User: The target is a Fido domain-containing protein from Leifsonia, or possibly one domain of it: MTLEESFLVITAVHGGNPLDYVRDTVLLQSALDRPTATLFGRDAYPDVYAKGAALLHSLLRNHALLDGNKRTGWIICALFFRLNGYEEHYDEDAMFDTILAIAEGELQEVGDIAQRLSVWFTPVVRG

The starting design is a 63-residue minibinder: MDKKTRMKVAMLSGALGNGPEDDDEGLAEIIAELEEKIKNPKSDRARETAQFLLDFVKAYKNR

The predicted pose of the binder on its target:
């Protein structure tokens, strides 16, 4: 996930110049890099759901934006799955509760977040 | 769009409290920009990104 892609999301959500909504570009880039993180020379998040969960967790917790961290974080996460060939089938109430739980620190484990995302994002089936 | 989707879109989009009807011209500009990126994409990834965001913005507008 690239910084340019995150700026397109911010523009689509807020309008205007996306930089007017970015508090800390380094924190934003750090969140966007989570899916490619390595640990001990290995991929830290080996599957797409773990990658998406790490991305979403960082976007909701890093406070990189002046405003809209929840909505922008969710939309970037959904875009991440779309670009990986996934389609979305989310339960709106469960998604909303999960976003709040992550943002409030109640849901912190990448594995637990990934399991919830796996209900909402499934690979596109080719006919 | 059902009530729950509208409520979540409002929560995800409405932090500044802007009136949705007063921003219709801003939404039209965003839509036009996204449509141009779909017509003349720099890559397949850029086209998919623009299409995803266009679908999102249209769902918001139709709430």
């Amino acid at each position: 996930m690239t910084l340019e892609e995150s700026f397109l999301v911010i523009t689509a959500v807020h309008g205007g110049n996306p930089l007017d909504y970015v508090r800390d570009t380094v924190l934003l880039q750090s969140a966007l890099d989570r899916p490619t993180a390595t640990l001990f020379g290995r991929d830290a998040y080996p599957d797409v759901y773990a990658k998406g969960a790490a991305l979403l967790h960082s976007l909701l917790r890093n406070h990189a934006l002046l405003d809209g961290n929840k909505r922008t974080g969710w939309i970037i996460c959904a875009l991440f799955f779309r670009l990986n060939g996934y389609e979305e089938h989310y339960d709106e109430d469960a998604m909303f509760d999960t976003i709040l739980a992550i943002a409030e620190g109640e849901l912190q484990e990448v594995g637990d977040i990934a399991q919830r995302l796996s209900v909402w994002f499934t690979p596109v089936v080719r006919g | 769009m059902d009530k729950k989707t509208r409520m979540k879109v409002a929560m995800l989009s409405g932090a500044l409290g802007n009136g949705p009807e007063d921003d219709d011209e801003g939404l039209a500009e965003i839509i036009a920009e996204l449509e141009e990126k779909i017509k003349n994409p720099k890559s397949d990834r850029a086209r998919e990104t623009a299409q995803f965001l266009l679908d999102f913005v249209k769902a918001y507008k139709n709430r």

Where does it sit?

Expert: It lies across a mostly helical site, where the target's hydrophobic L8, V9, A12, W74, I75, L79 and F96 are bordered by its charged E5, R71 and R82. The binder's first helix meets the region around target W74, and its third runs over target L8 and L79. Every structure here, like every gain, loss or unchanged result, is computed rather than measured.

Each mutant is compared with the parent sequence, meaning the best design so far. Residues belong to the binder unless marked as the target's.

User: What does L12->A + F56->I do? L12 touches target W74 and hydrogen-bonds through its backbone to target R71, while F56 rests on target I75.

Expert: The pair is predicted to be harmless, though no improvement, so the parent sequence stays. The alanine has no lasting contact, and I56 only grazes target I75. Neither large side chain seems essential here.

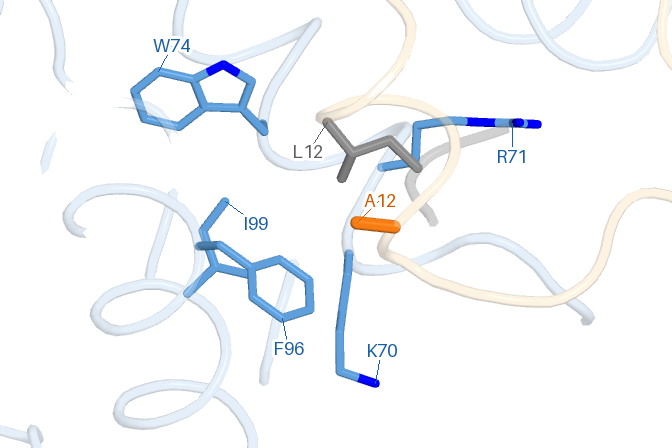
L12->A near target R71, W74 and F96, with the old side chain gray, the new one orange and target residues blue. Each close-up shows one of several predicted models, with close polar atoms joined by dashes; only those that persist from model to model count as bonds in the text.

User: And K4->N + A15->D + F52->L? Only F52, in helix 3, has steady partners: target I75, A78, L79 and R82.

Expert: Predicted affinity decreases sharply, and the binder cannot be placed reliably. Leucine may cover that patch less well than an aromatic ring, but the other mutations could also be responsible.

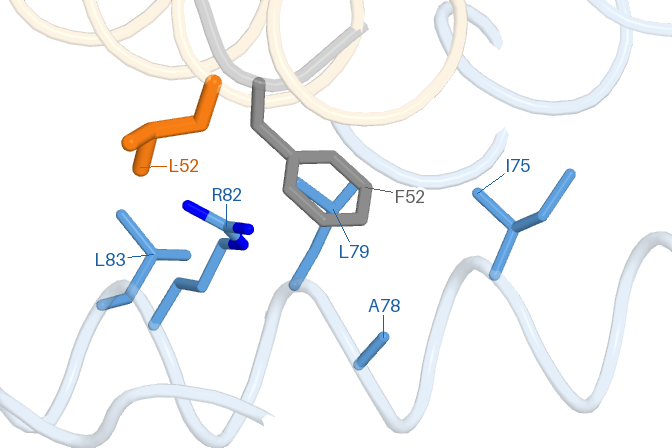
F52->L beside target I75, A78, L79 and R82.

User: What about D2->R + G14->W + L53->M? D2 is free of the target, G14 brushes target R71 from a loop, and L53 in helix 3 meets target L8 and V9.

Expert: This is expected to hurt. No dependable pose emerges, so the cause is uncertain. Tryptophan might crowd the loop, or methionine might fit the hydrophobic patch less snugly.

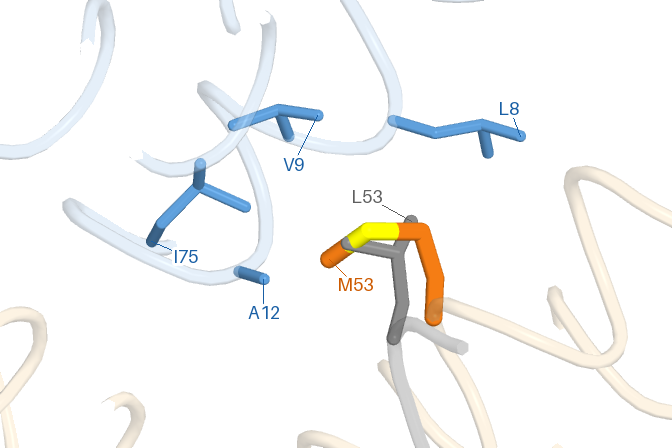
L53->M with target L8, V9, A12 and I75.

User: Suppose F52->R comes alone, replacing the ring that lies against target I75, A78, L79 and R82?

Expert: It is predicted to be very harmful, leaving no trustworthy placement. Arginine probably suits the spot poorly because it brings a positive charge onto a greasy surface next to target R82.

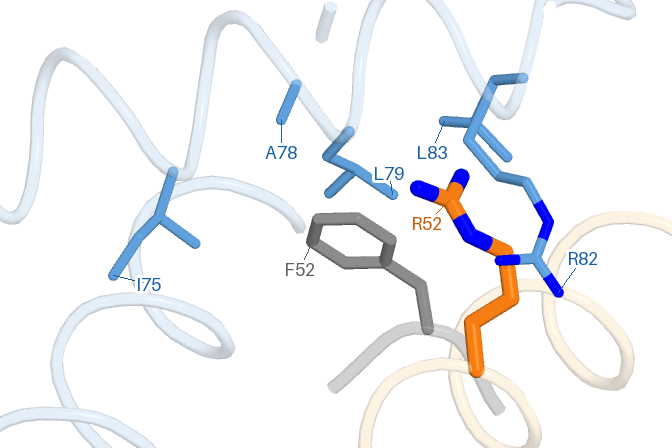
F52->R, overlaid on the parent sequence's pose, near target I75, A78, L79 and R82.

User: How does A46->I fare? A46, in helix 3, has no regular target partner.

Expert: Predicted affinity increases, and this becomes the parent sequence. I46 reaches target E4 and L8, apparently filling space that alanine leaves empty. Elsewhere, T49 gains target L8, A10 meets target E92 and I30 meets target G15, while F56 leaves target I75.

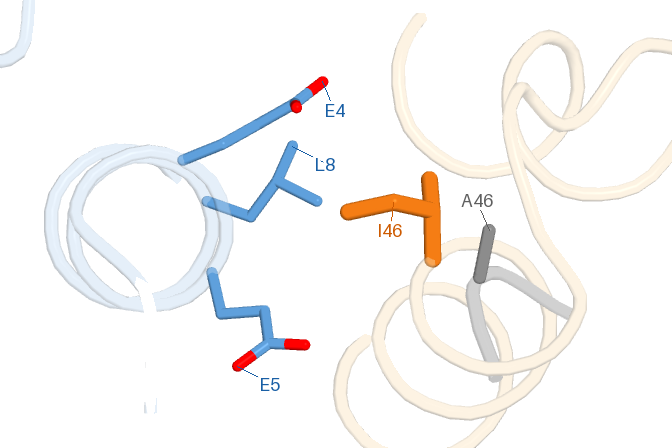
A46->I beside target E4, E5 and L8.

User: What of G26->T + F56->I? G26 in helix 2 makes no steady contact, and F56 now just skims target Y90.

Expert: The pair is expected to help, and both mutations carry forward. Neither new residue holds the target, but the backbones of M7 and G17 gain hydrogen bonds to target Y90 and R71, respectively. The effect may be indirect, perhaps because replacing glycine steadies helix 2, though neither mutation can be credited alone.

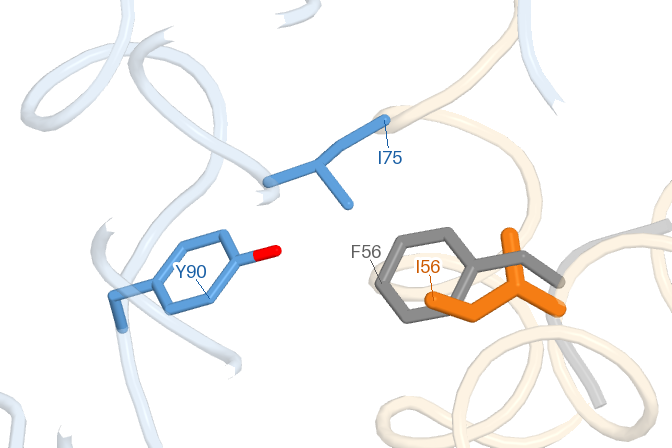
F56->I with target I75 and Y90.

User: And N18->D? This loop residue bonds to target R71 through its backbone.

Expert: Predicted affinity is about the same, so N18 stays. Aspartate keeps that bond and adds one to the backbone of target G68, but sits close to the negative target D67. Repulsion, along with lost contacts such as the G17 bond, may cancel the gain.

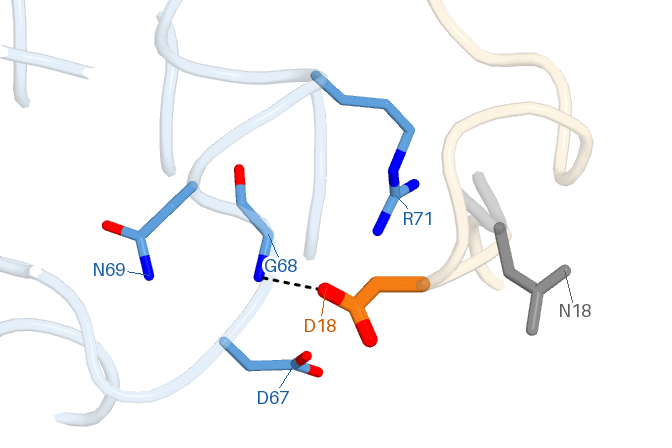
N18->D near target D67, G68, N69 and R71, with the old binder overlaid on the new pose.

User: What happens with T49->I, in helix 3? The threonine touches target L8 and L79.

Expert: The predicted effect is neutral, and the parent sequence is unchanged. Isoleucine keeps both partners and adds target E5 and L83. Meanwhile, I46 loses target E4 and G17 loses its bond to target R71, possibly offsetting the wider packing.

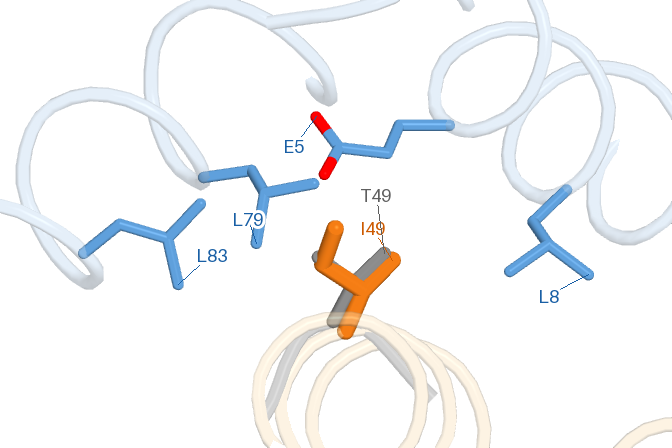
T49->I among target E5, L8, L79 and L83.

User: How about L12->D + K37->L? L12 now touches target V13 and still bonds to target R71. K37, in helix 2, leans on target L8.

Expert: Together they are predicted to be harmful. L37 still meets target L8, but D12 has no stable contact, the binder shifts, and helix 1 loses contacts with target Y90 and E92. Since alanine seems tolerated at position 12, the added charge is a likelier cause than the missing leucine, although K37->L may contribute.

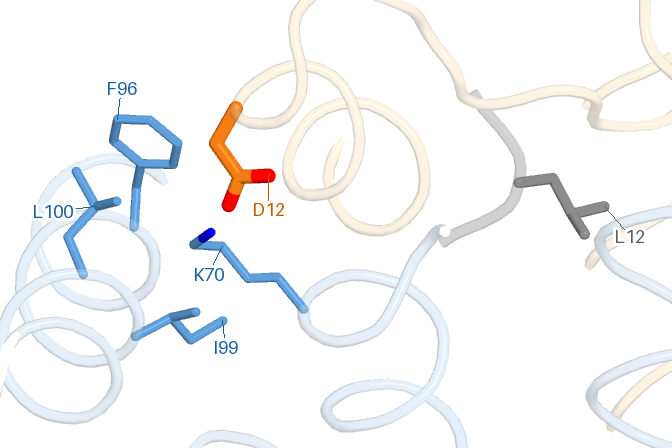
L12->D with target K70, F96, I99 and L100, the old binder superimposed on the new pose.

User: And R45->S + F52->D? In helix 3, R45 forms a salt bridge with target E5, and F52 covers target A78, L79 and R82.

Expert: Predicted affinity decreases steeply, with no reliable pose to inspect. Removing a salt bridge while putting a charge on a hydrophobic patch plausibly undermines the helix's hold, but the two effects cannot be separated.

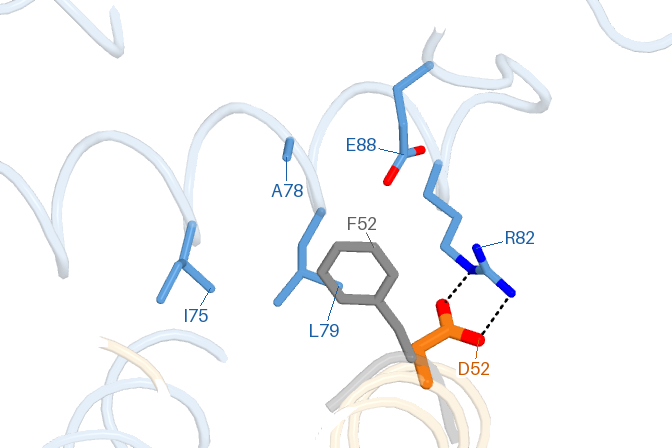
F52->D near target A78, L79, R82 and E88.

User: What does K42->S do? From its loop, K42 makes a salt bridge with target E4.

Expert: Little changes in predicted affinity, and lysine is retained. Serine hydrogen-bonds to the same glutamate, and I46 picks up target E5. One polar contact appears able to stand in for another here.

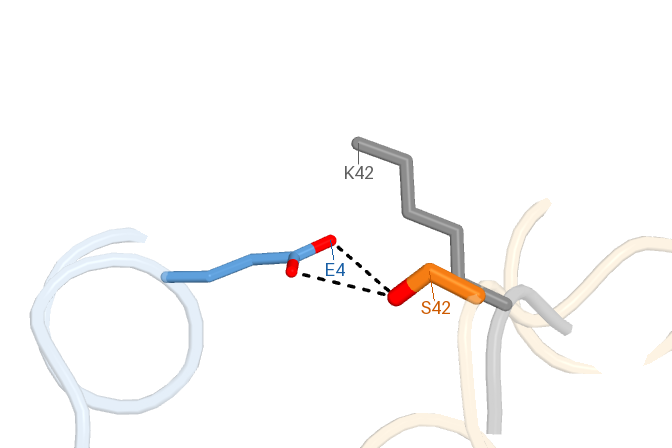
K42->S beside target E4.

User: What about E21->P + I30->H? E21 is a loop residue without a steady partner, and I30 in helix 2 touches target G15.

Expert: This mutant is predicted to be helpful and takes over as the parent sequence. H30 lies against target T11 and A12, while P21 lightly brushes target H14. Helix 1 trades contacts, with M11 regaining target W74 and M7 losing its bond to target Y90. Histidine may fit the target helix better, proline may stiffen the loop, or both.

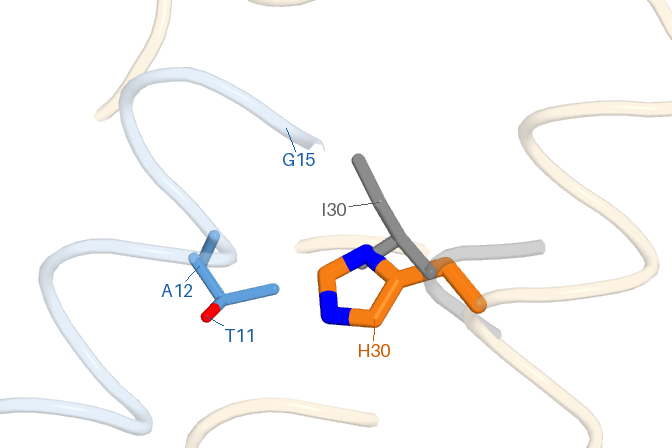
I30->H with target T11, A12 and G15.

User: And G17->W + F52->W? G17 in the loop hardly reaches target R71, while F52 still sits on target A78, L79 and R82.

Expert: These are expected to hurt badly. W17 contacts target K70, R71, F96 and I99, and W52 adds target I75 to the old partners, yet L12 loses its backbone bond to target R71. The bulky rings may push the binder out of its fit, and either could be to blame. Touching more residues does not ensure a better design.

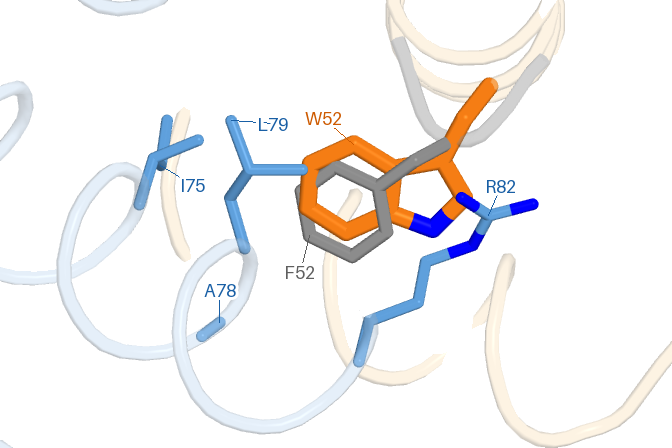
F52->W against target I75, A78, L79 and R82.

User: How does D22->P do? D22 is in the loop, with no persistent target contact.

Expert: There is a large decrease in predicted affinity. Proline only grazes target A12 and V13, while P20 loses target V13 and H14, and L12 loses target A12. In this parent sequence, the added rigidity may bend the loop away from useful contacts without supplying replacements.

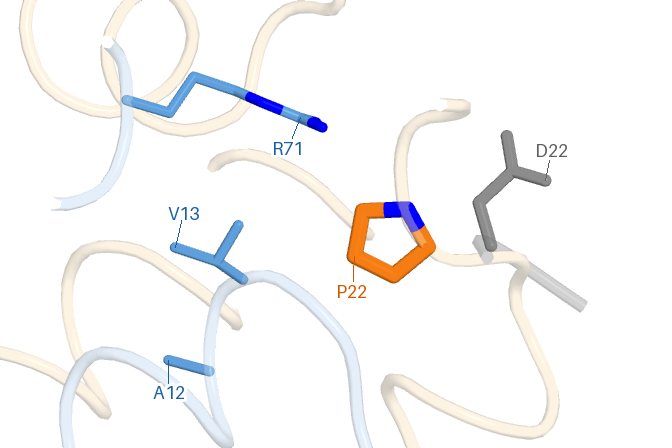
D22->P near target A12, V13 and R71, with the old binder placed on the new pose.

User: What about T49->Y? T49 still rests against target L8 and L79.

Expert: It is predicted to be strongly harmful. Tyrosine adds target M1, E5 and L83, with a hydrogen bond to the glutamate, but M11 loses target W74 and P20 loses target V13 and H14. Since isoleucine is tolerated, the larger ring may act as a wedge that disturbs distant contacts.

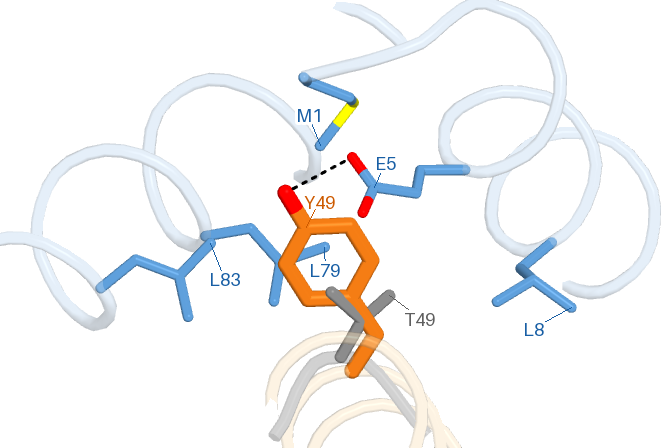
T49->Y among target M1, E5, L8, L79 and L83.

User: And N18->D + D22->P + T49->I? In the parent sequence, N18 has its backbone bond to target R71, D22 has no steady partner, and T49 touches target L8 and L79.

Expert: Predicted affinity increases, and all three enter the parent sequence. D18 now forms a salt bridge with target R71 and hydrogen-bonds to the backbone of target N69, K70 and R71, while its own backbone pairs with that of target G68. P22 settles on target V13, I49 spans target E5, L8, L79 and L83, and R6 gains a salt bridge with target E92.

Singly, N18->D and T49->I look neutral in an earlier parent sequence, and D22->P looks very harmful, so context evidently matters. Perhaps proline shapes the loop in a way that pays off when aspartate can anchor it to the target's backbone NH groups. No mutant isolates that pair.

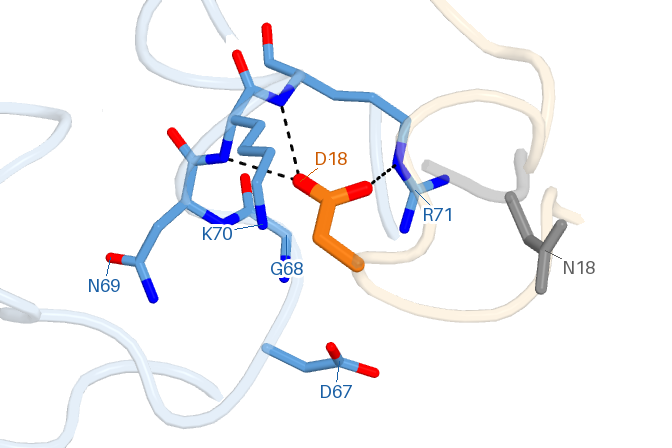
N18->D with target D67, G68, N69, K70 and R71, the old binder overlaid on the new pose.

User: What does R6->Q + D18->E do? R6 in helix 1 pairs with target E92, and D18 holds the target stretch from G68 to R71.

Expert: It is expected to hurt, so the parent sequence stands. Q6 lets go of target E92. E18 keeps the salt bridge and the bonds to the backbone of target N69, K70 and R71, but its own backbone no longer bonds to target G68 or R71. Glutamate's extra length may displace the loop, though losing the R6 salt bridge could matter as much.

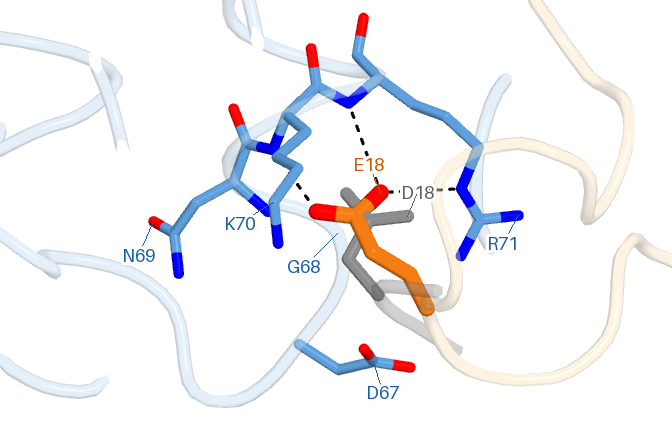
D18->E beside target G68, N69, K70 and R71.

User: Which design is best overall?

Expert: It carries N18->D + E21->P + D22->P + G26->T + I30->H + A46->I + T49->I + F56->I. Its predicted affinity is far above the starting design's, and its interface is modelled with confidence.

Its sequence is: MDKKTRMKVAMLSGALGDGPPPDDETLAEHIAELEEKIKNPKSDRIREIAQFLLDIVKAYKNR

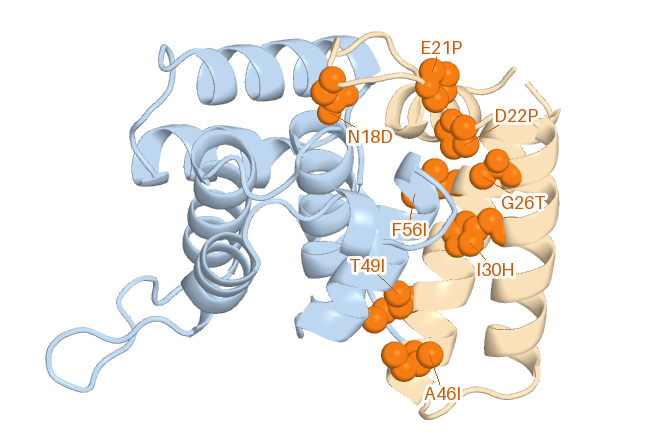
The whole final complex, with the target pale blue, the binder pale orange and side chains that differ from the start as orange spheres.

User: So what does this target want from a binder?

Expert: The predictions favor a hydrophobic face on helix 3. Phenylalanine at 52 covers target A78, L79 and R82, and every mutant replacing it fares far worse, although only arginine is tried alone. Around it, medium-sized aliphatic residues fit: isoleucine over alanine at 46, isoleucine or threonine at 49, L53 on target L8 and V9, and V57 on target A12.

Across the site, M11 and L16 provide nonpolar contact with target W74. The favored loop has aspartate at 18 against target G68 to R71, in combination with prolines at 21 and 22, while H30 meets target T11 and A12. At the edges, R6, K42 and R45 complement the target's acidic E92, E4 and E5, though serine also serves at 42.

The predictions argue against charge at 52, tyrosine at 49 and proline at 22 without its accompanying mutations. With less certainty, because these come in combinations, they also disfavor aspartate at 12, glutamate at 18 and tryptophan in place of the loop glycines at 14 and 17.